# Side-chain replacements in a minibinder against a Chitinophaga DUF3108 protein

The starting design is a helical minibinder of 87 residues, modelled against a DUF3108 domain-containing protein from Chitinophaga. Its fourth helix lies across the target's methionine-rich strands and loops, flanked by helix 3 and by helix 1 with its following loop. Every structure and binding outcome described here is computed rather than measured.

Target sequence: MKNVLIFLIALCSTTSAVAQNCKGYYYLLENAEVEMTILDANGKPGGKTVYHVTAVRNTGGTTESDFTNTFYDKNNKAMSASTGHFKCSSNGVAIDMKVSVPVMPQMKDMKMEGTSNAALLDYPAGMHVGQELQGGTFELQGNMSGMEVGISYTISNRKVVGQESITTTAGTWNCFKITYDLNFQMKMMGKGIPMKINATEWFAPDFGAVKTASMKDGKNMGGTLITALKK

Starting design: GKKEKEKKRKELKKLMKELFKEFKKFADEDEEYDVDEIMEKLKPEAVDDLIELAKEFIAILKLGSAAKLIQHAGDFYIFAAILAKNT

Folding the sequences together gives this model.
Amino acid sequence: MKNVLIFLIALCSTTSAVAQNCKGYYYLLENAEVEMTILDANGKPGGKTVYHVTAVRNTGGTTESDFTNTFYDKNNKAMSASTGHFKCSSNGVAIDMKVSVPVMPQMKDMKMEGTSNAALLDYPAGMHVGQELQGGTFELQGNMSGMEVGISYTISNRKVVGQESITTTAGTWNCFKITYDLNFQMKMMGKGIPMKINATEWFAPDFGAVKTASMKDGKNMGGTLITALKK
Amino acid sequence: GKKEKEKKRKELKKLMKELFKEFKKFADEDEEYDVDEIMEKLKPEAVDDLIELAKEFIAILKLGSAAKLIQHAGDFYIFAAILAKNT
């Protein structure tokens, strides 16, 4: 009886003693480059995205970074780029959900109204299987010559469903398996295009995301996998 | 010339049909867009930009990643905005 109670207390103590290590996160290593190979629905490589950390800042126990994310097609042609922000503290890490909109000359007279309820996607320190995680919302609407355009999304039902080891050409990590629902809507020519996707992310504490997968109506729609890291 | 502009308009029409086909793989509802009507109303100066944006977003949609949809939805927003401005 006493040994079982002591054992349970010791297990709780060991899990609660895990400290957040911001220095391990690849998004927080200035000039780091991370290659994520993009796999299509058939599991074949169809392109890649390359994360490049452009700035790192430390303020009051918080480390923040800026990064660029460049998509390349299967012929290694740069197709598009976006920016993002990563934040780490003793409480966990977070990624900015805001959509990056490219600046183009044609858009200088565009009236845009952003209703940003943008949330950071959190990865709390000391996550455990069965934990419910916070989602978020984002909305950007515009009007061009009387015609509505927009994007919006909601991340919901975000939870830690498992833990497993992931091995790639870039390494091996013990990952939390996180699932969420993405309700995404794009508005074009006054009509909305709703999309509901079941997403999975494999996240390694003190390192970052190493794998993703997307499902729609039980069908694999593709994913990503870390294939190289250059520090 | 006139022949080169016609080639690019045909390319964009093909790309728009492909883009809407890729949307159907993700969309919960089947929204109907009249590509012929869109092309008829479309100002010629928008064609080159729309070709490049359509190619970019088609490539992202074919790869199906939720994270990439979020990260690159700005390409769709700009595509939709340019289309609205020029029709």

Each mutant is compared with the parent, the best design up to that point.

## A66M and L69Y

Together, A66M and L69Y in helix 4 rank about level with the parent. Binder position 66 trades a backbone hydrogen bond to target S214 for packing against target I197, while Y69, like the leucine before it, only grazes target F184. Neither replacement is kept.

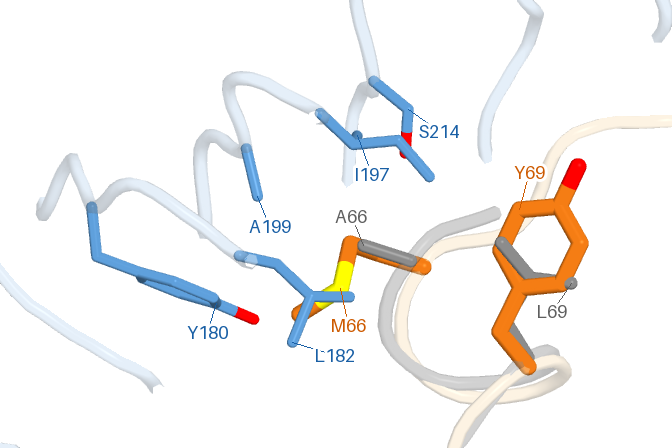
A66M and L69Y near target L182, I197 and S214, with old side chains gray, new ones orange and target residues blue. Dashes in these pictures mark polar contacts in a single prediction; some don't hold up in repeat predictions, and the text doesn't count them.

## K68L

The helix 4 mutant K68L ranks higher and becomes the parent. The lysine lies against target T49 and hydrogen-bonds to target Y51, whereas the leucine settles against target I38 and F71. Binder L63 already touches this nonpolar patch, and covering it further is probably worth more than the lost hydrogen bond.

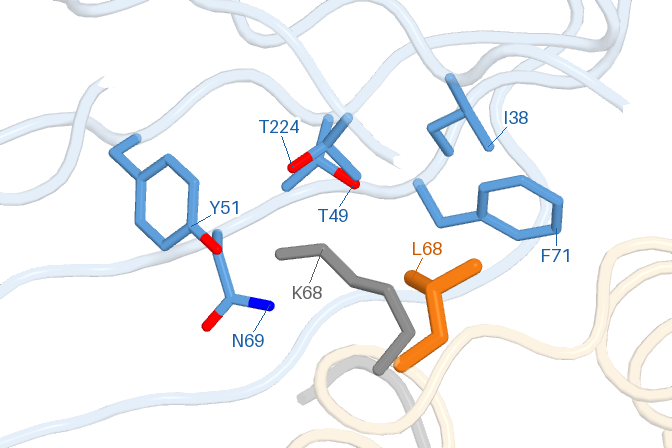
K68L among target I38, T49, Y51 and F71.

## Y33F and A66P

Pairing Y33F with A66P leaves the rank essentially unchanged, and the parent stays. In the binder's loop, F33 retains the packing against target M188, M189, K191 and I193 but lacks the hydroxyl that bonds to the M188 backbone. Binder P66 exchanges a backbone hydrogen bond to target S214 for packing around target L182 and I197. Neither bond appears essential.

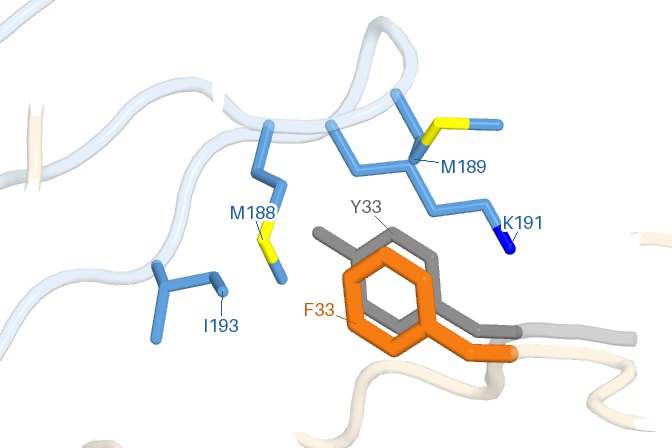
Y33F beside target M188, M189, K191 and I193.

## Y77R and A84W

With Y77R and A84W in helix 4, the design ranks lower and is dropped. The arginine bonds to the backbone of target Q141 but loses the tyrosine's contacts with target V101, V149 and I151. The tryptophan keeps the alanine's partners, target M144 and M147, and bonds to the M144 backbone. A charge in a nonpolar pocket is a plausible cost, although the tryptophan's bulk may also matter.

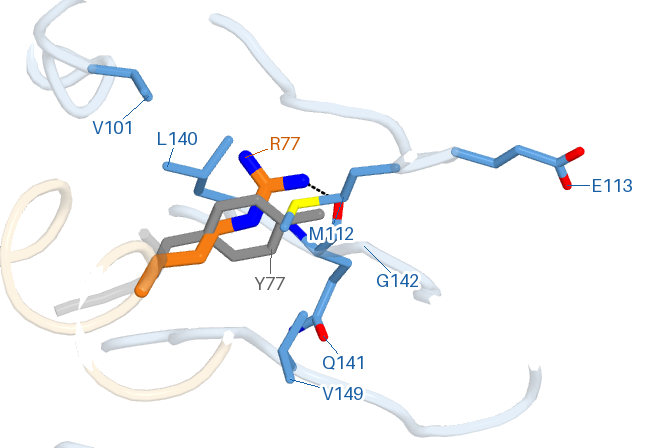
Y77R with target V101, M112, L140, Q141 and V149.

## E56K and Q71E

E56K and Q71E together rank higher, and both are carried forward. On helix 3, binder position 56 moves from target S80 to M79. On helix 4, the glutamate preserves the glutamine's hydrogen bonds to target Y51 and S82, the latter through its own backbone, and now rests against target N69 without bonding to it. These contacts do not clearly explain the gain, and neither replacement is tested alone.

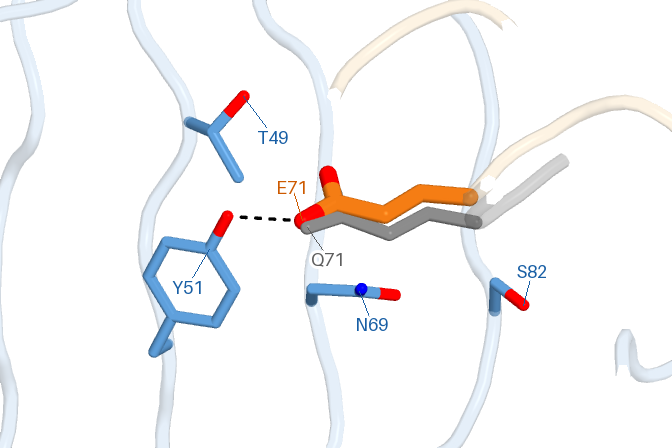
Q71E facing target T49, Y51, N69 and S82.

## F26V and E31D

The mutant bearing F26V and E31D ranks alongside the parent and is not retained. On helix 1, valine gives up the ring's contacts with target I197 and M221 but still meets target M195 and keeps the backbone hydrogen bond to target K216. Binder E31 only brushes the target, so shortening it probably sacrifices little.

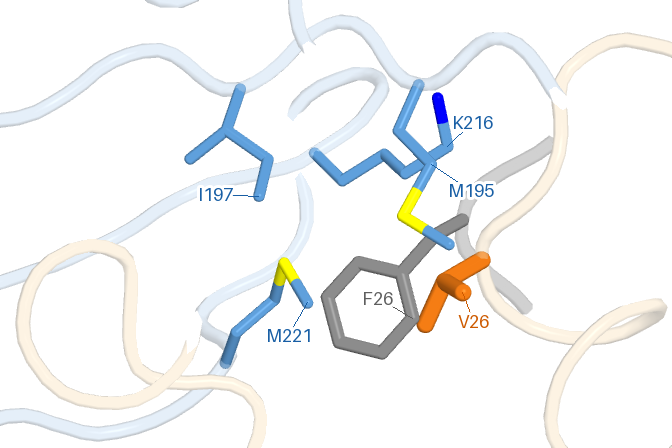
F26V near target M195, I197, K216 and M221.

## D49A and I78A

Introducing D49A and I78A makes no appreciable difference to the rank, so the parent stands. On helix 3, A49 still touches target Q106 but loses the hydrogen bond to it. On helix 4, position 78 shifts from target V101 to P102 and M107, suggesting that this region can accommodate a smaller side chain.

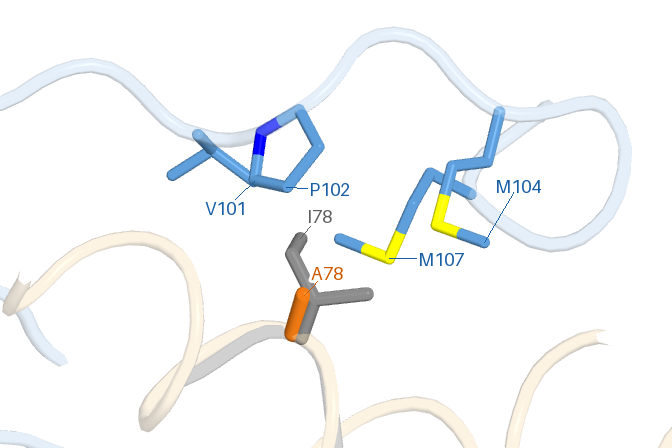
I78A beside target V101, P102, M104 and M107.

## F26N

On its own, F26N ranks about the same as the parent and is set aside. Like valine, asparagine keeps the contact with target M195 and the backbone bond to target K216 while losing target I197 and M221. The aromatic ring therefore seems dispensable.

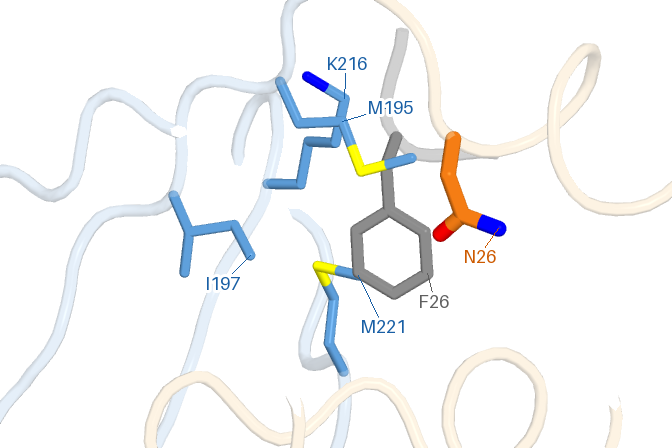
F26N with target M195, I197, K216 and M221.

## A66P and I70G

The combination of A66P and I70G ranks lower and is discarded. Proline again swaps the bond to target S214 for packing. Binder I70 sits against target Y153 and L182, whereas glycine hardly reaches the surface. Because A66P is tolerated alongside Y33F, suspicion falls on glycine, which removes nonpolar contact and tends to destabilize helices, though a joint effect remains possible.

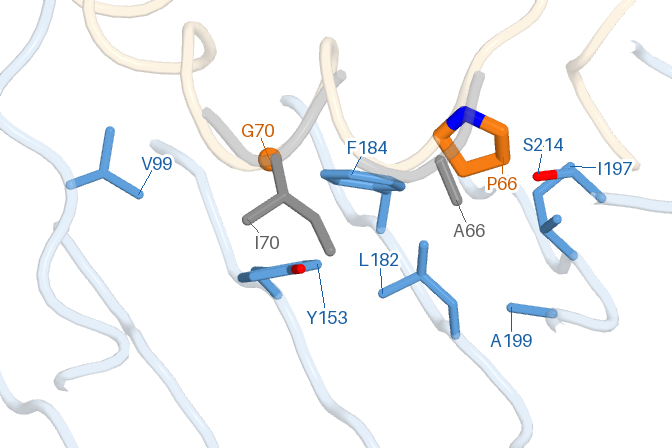
A66P and I70G near target Y153, L182, I197 and S214.

## F20L and I78L

F20L with I78L ranks roughly even with the parent, which is retained. On helix 1, leucine nearly loses the phenylalanine's contact with target M188. Binder L78 keeps target V101 and adds target P102, M104 and M107. The changes may offset each other, but the alanine result also suggests that position 78 is permissive.

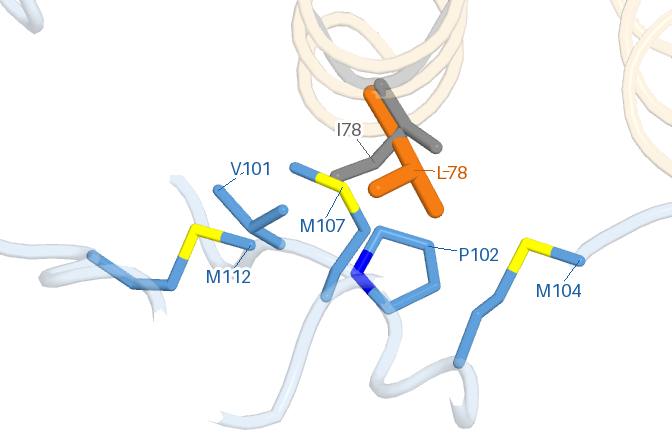
I78L among target V101, P102, M104 and M107.

## Y33W and E71D

The rank holds steady with Y33W and E71D, and neither is adopted. Tryptophan covers the same residues as tyrosine, without the hydrogen bonds to the backbone of target M188 and K191. Aspartate, though shorter than glutamate, still bonds to target Y51, so either acid appears to serve.

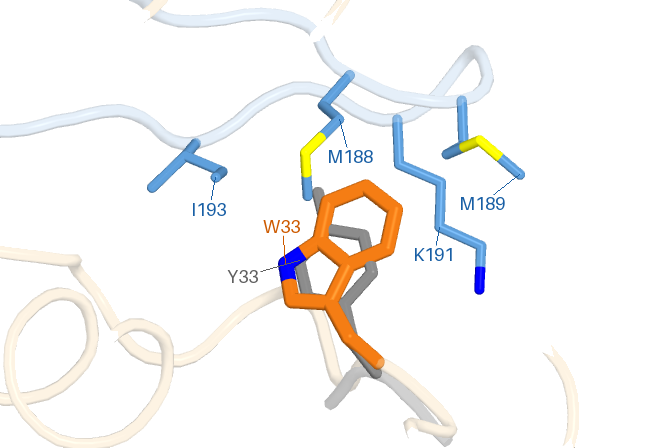
Y33W against target M188, M189, K191 and I193.

## I70F and H72Y

The helix 4 pair I70F and H72Y ranks lower, leaving the parent in place. Binder F70 keeps target Y153 but exchanges target L182 for M97. Binder Y72 loses the histidine's hydrogen bond to target S80 and forms others to target T49, N69 and the F71 backbone, while binder L68 loses its contact with target F71. Either larger ring could be disturbing the fit, despite the added bonds.

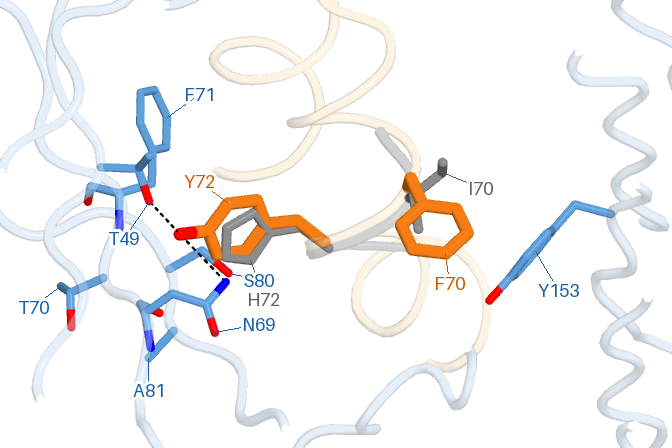
H72Y and I70F with target T49, N69, F71, S80 and Y153.

## Y33M and L83F

A mutant with Y33M and L83F ranks on a par with the parent and is not kept. Methionine still touches target M189 and K191, but loses target M188 and I193 along with the tyrosine's hydrogen bonds. On helix 4, F83 meets target M188 and M189 just as leucine does. This edge of the interface seems to accept varied hydrophobic side chains.

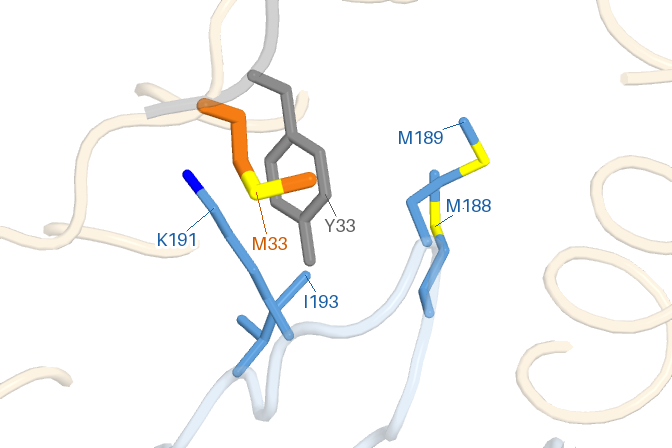
Y33M near target M188, M189, K191 and I193.

## L69Y

Made alone, L69Y ranks much like the parent, which remains in use. The side chain moves from target F184 to I197, apparently exchanging one nonpolar contact for another of similar value.

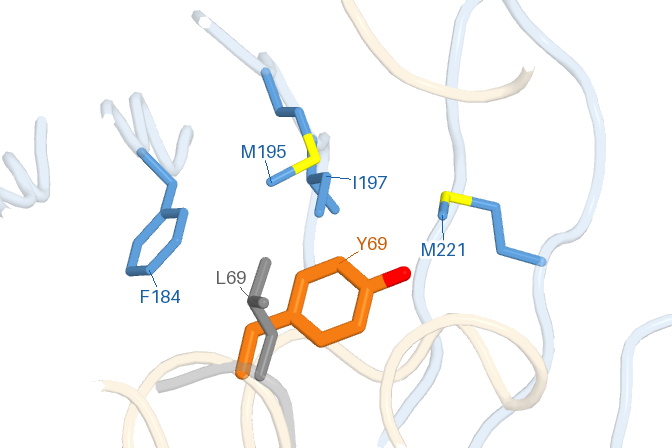
L69Y beside target F184, M195, I197 and M221.

## L53F and F57M

With L53F and F57M in helix 3, the mutant ranks higher and replaces the parent. Binder F53 keeps the leucine's contact with target M104 and adds target P102. Binder M57 reaches target M186, where F57 has no stable target partner. A ring against proline and a flexible chain against methionine plausibly extend the nonpolar interface, but their contributions cannot be separated.

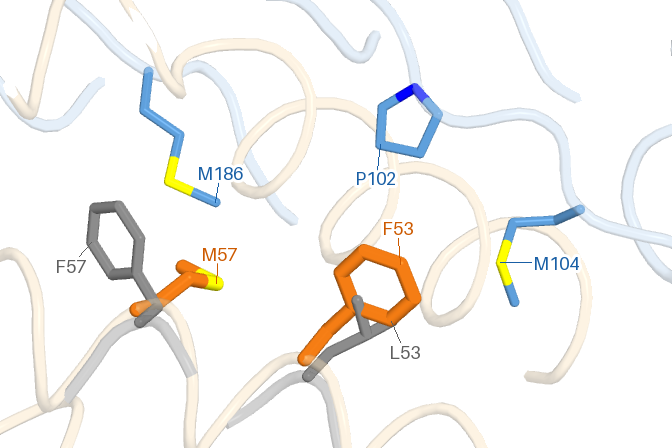
L53F and F57M with target P102, M104 and M186.

## L53F, E56K, F57M, K68L and Q71E combined

The best design overall carries these five replacements. It ranks far higher than the starting design, and its interface is predicted with confidence.

Final design: GKKEKEKKRKELKKLMKELFKEFKKFADEDEEYDVDEIMEKLKPEAVDDLIEFAKKMIAILKLGSAALLIEHAGDFYIFAAILAKNT

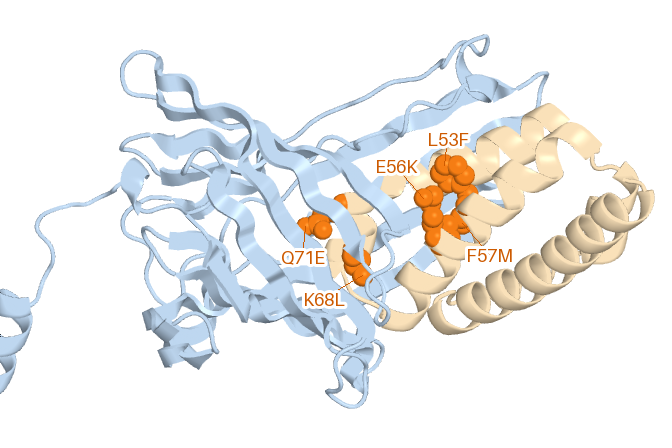
The whole final complex, with the target pale blue, the binder pale orange and side chains that differ from the start as orange spheres.

The predictions favor a binder that lays a largely hydrophobic helix 4 across the target's strands. Along it they favor leucine at 68 against target I38 and F71 and, judging from paired replacements, isoleucine at 70 against target Y153 and L182 and tyrosine at 77 near target V149 and I151. Polar side chains suit places with polar partners: an acid at binder 71 for target Y51, and histidine at binder 72 for target S80. On helix 3, the favored additions are nonpolar F53 and M57, gained as a pair, and K56, gained together with E71.

Binder positions 26, 33, 66, 69 and 78 tolerate the alternatives tried, at least in some combinations, without predicted benefit. The predictions disfavor arginine at 77 with tryptophan at 84, glycine at 70 with proline at 66, and larger rings at both 70 and 72. Overall, predicted binding appears to gain more from well-fitted nonpolar coverage than from additional hydrogen bonds.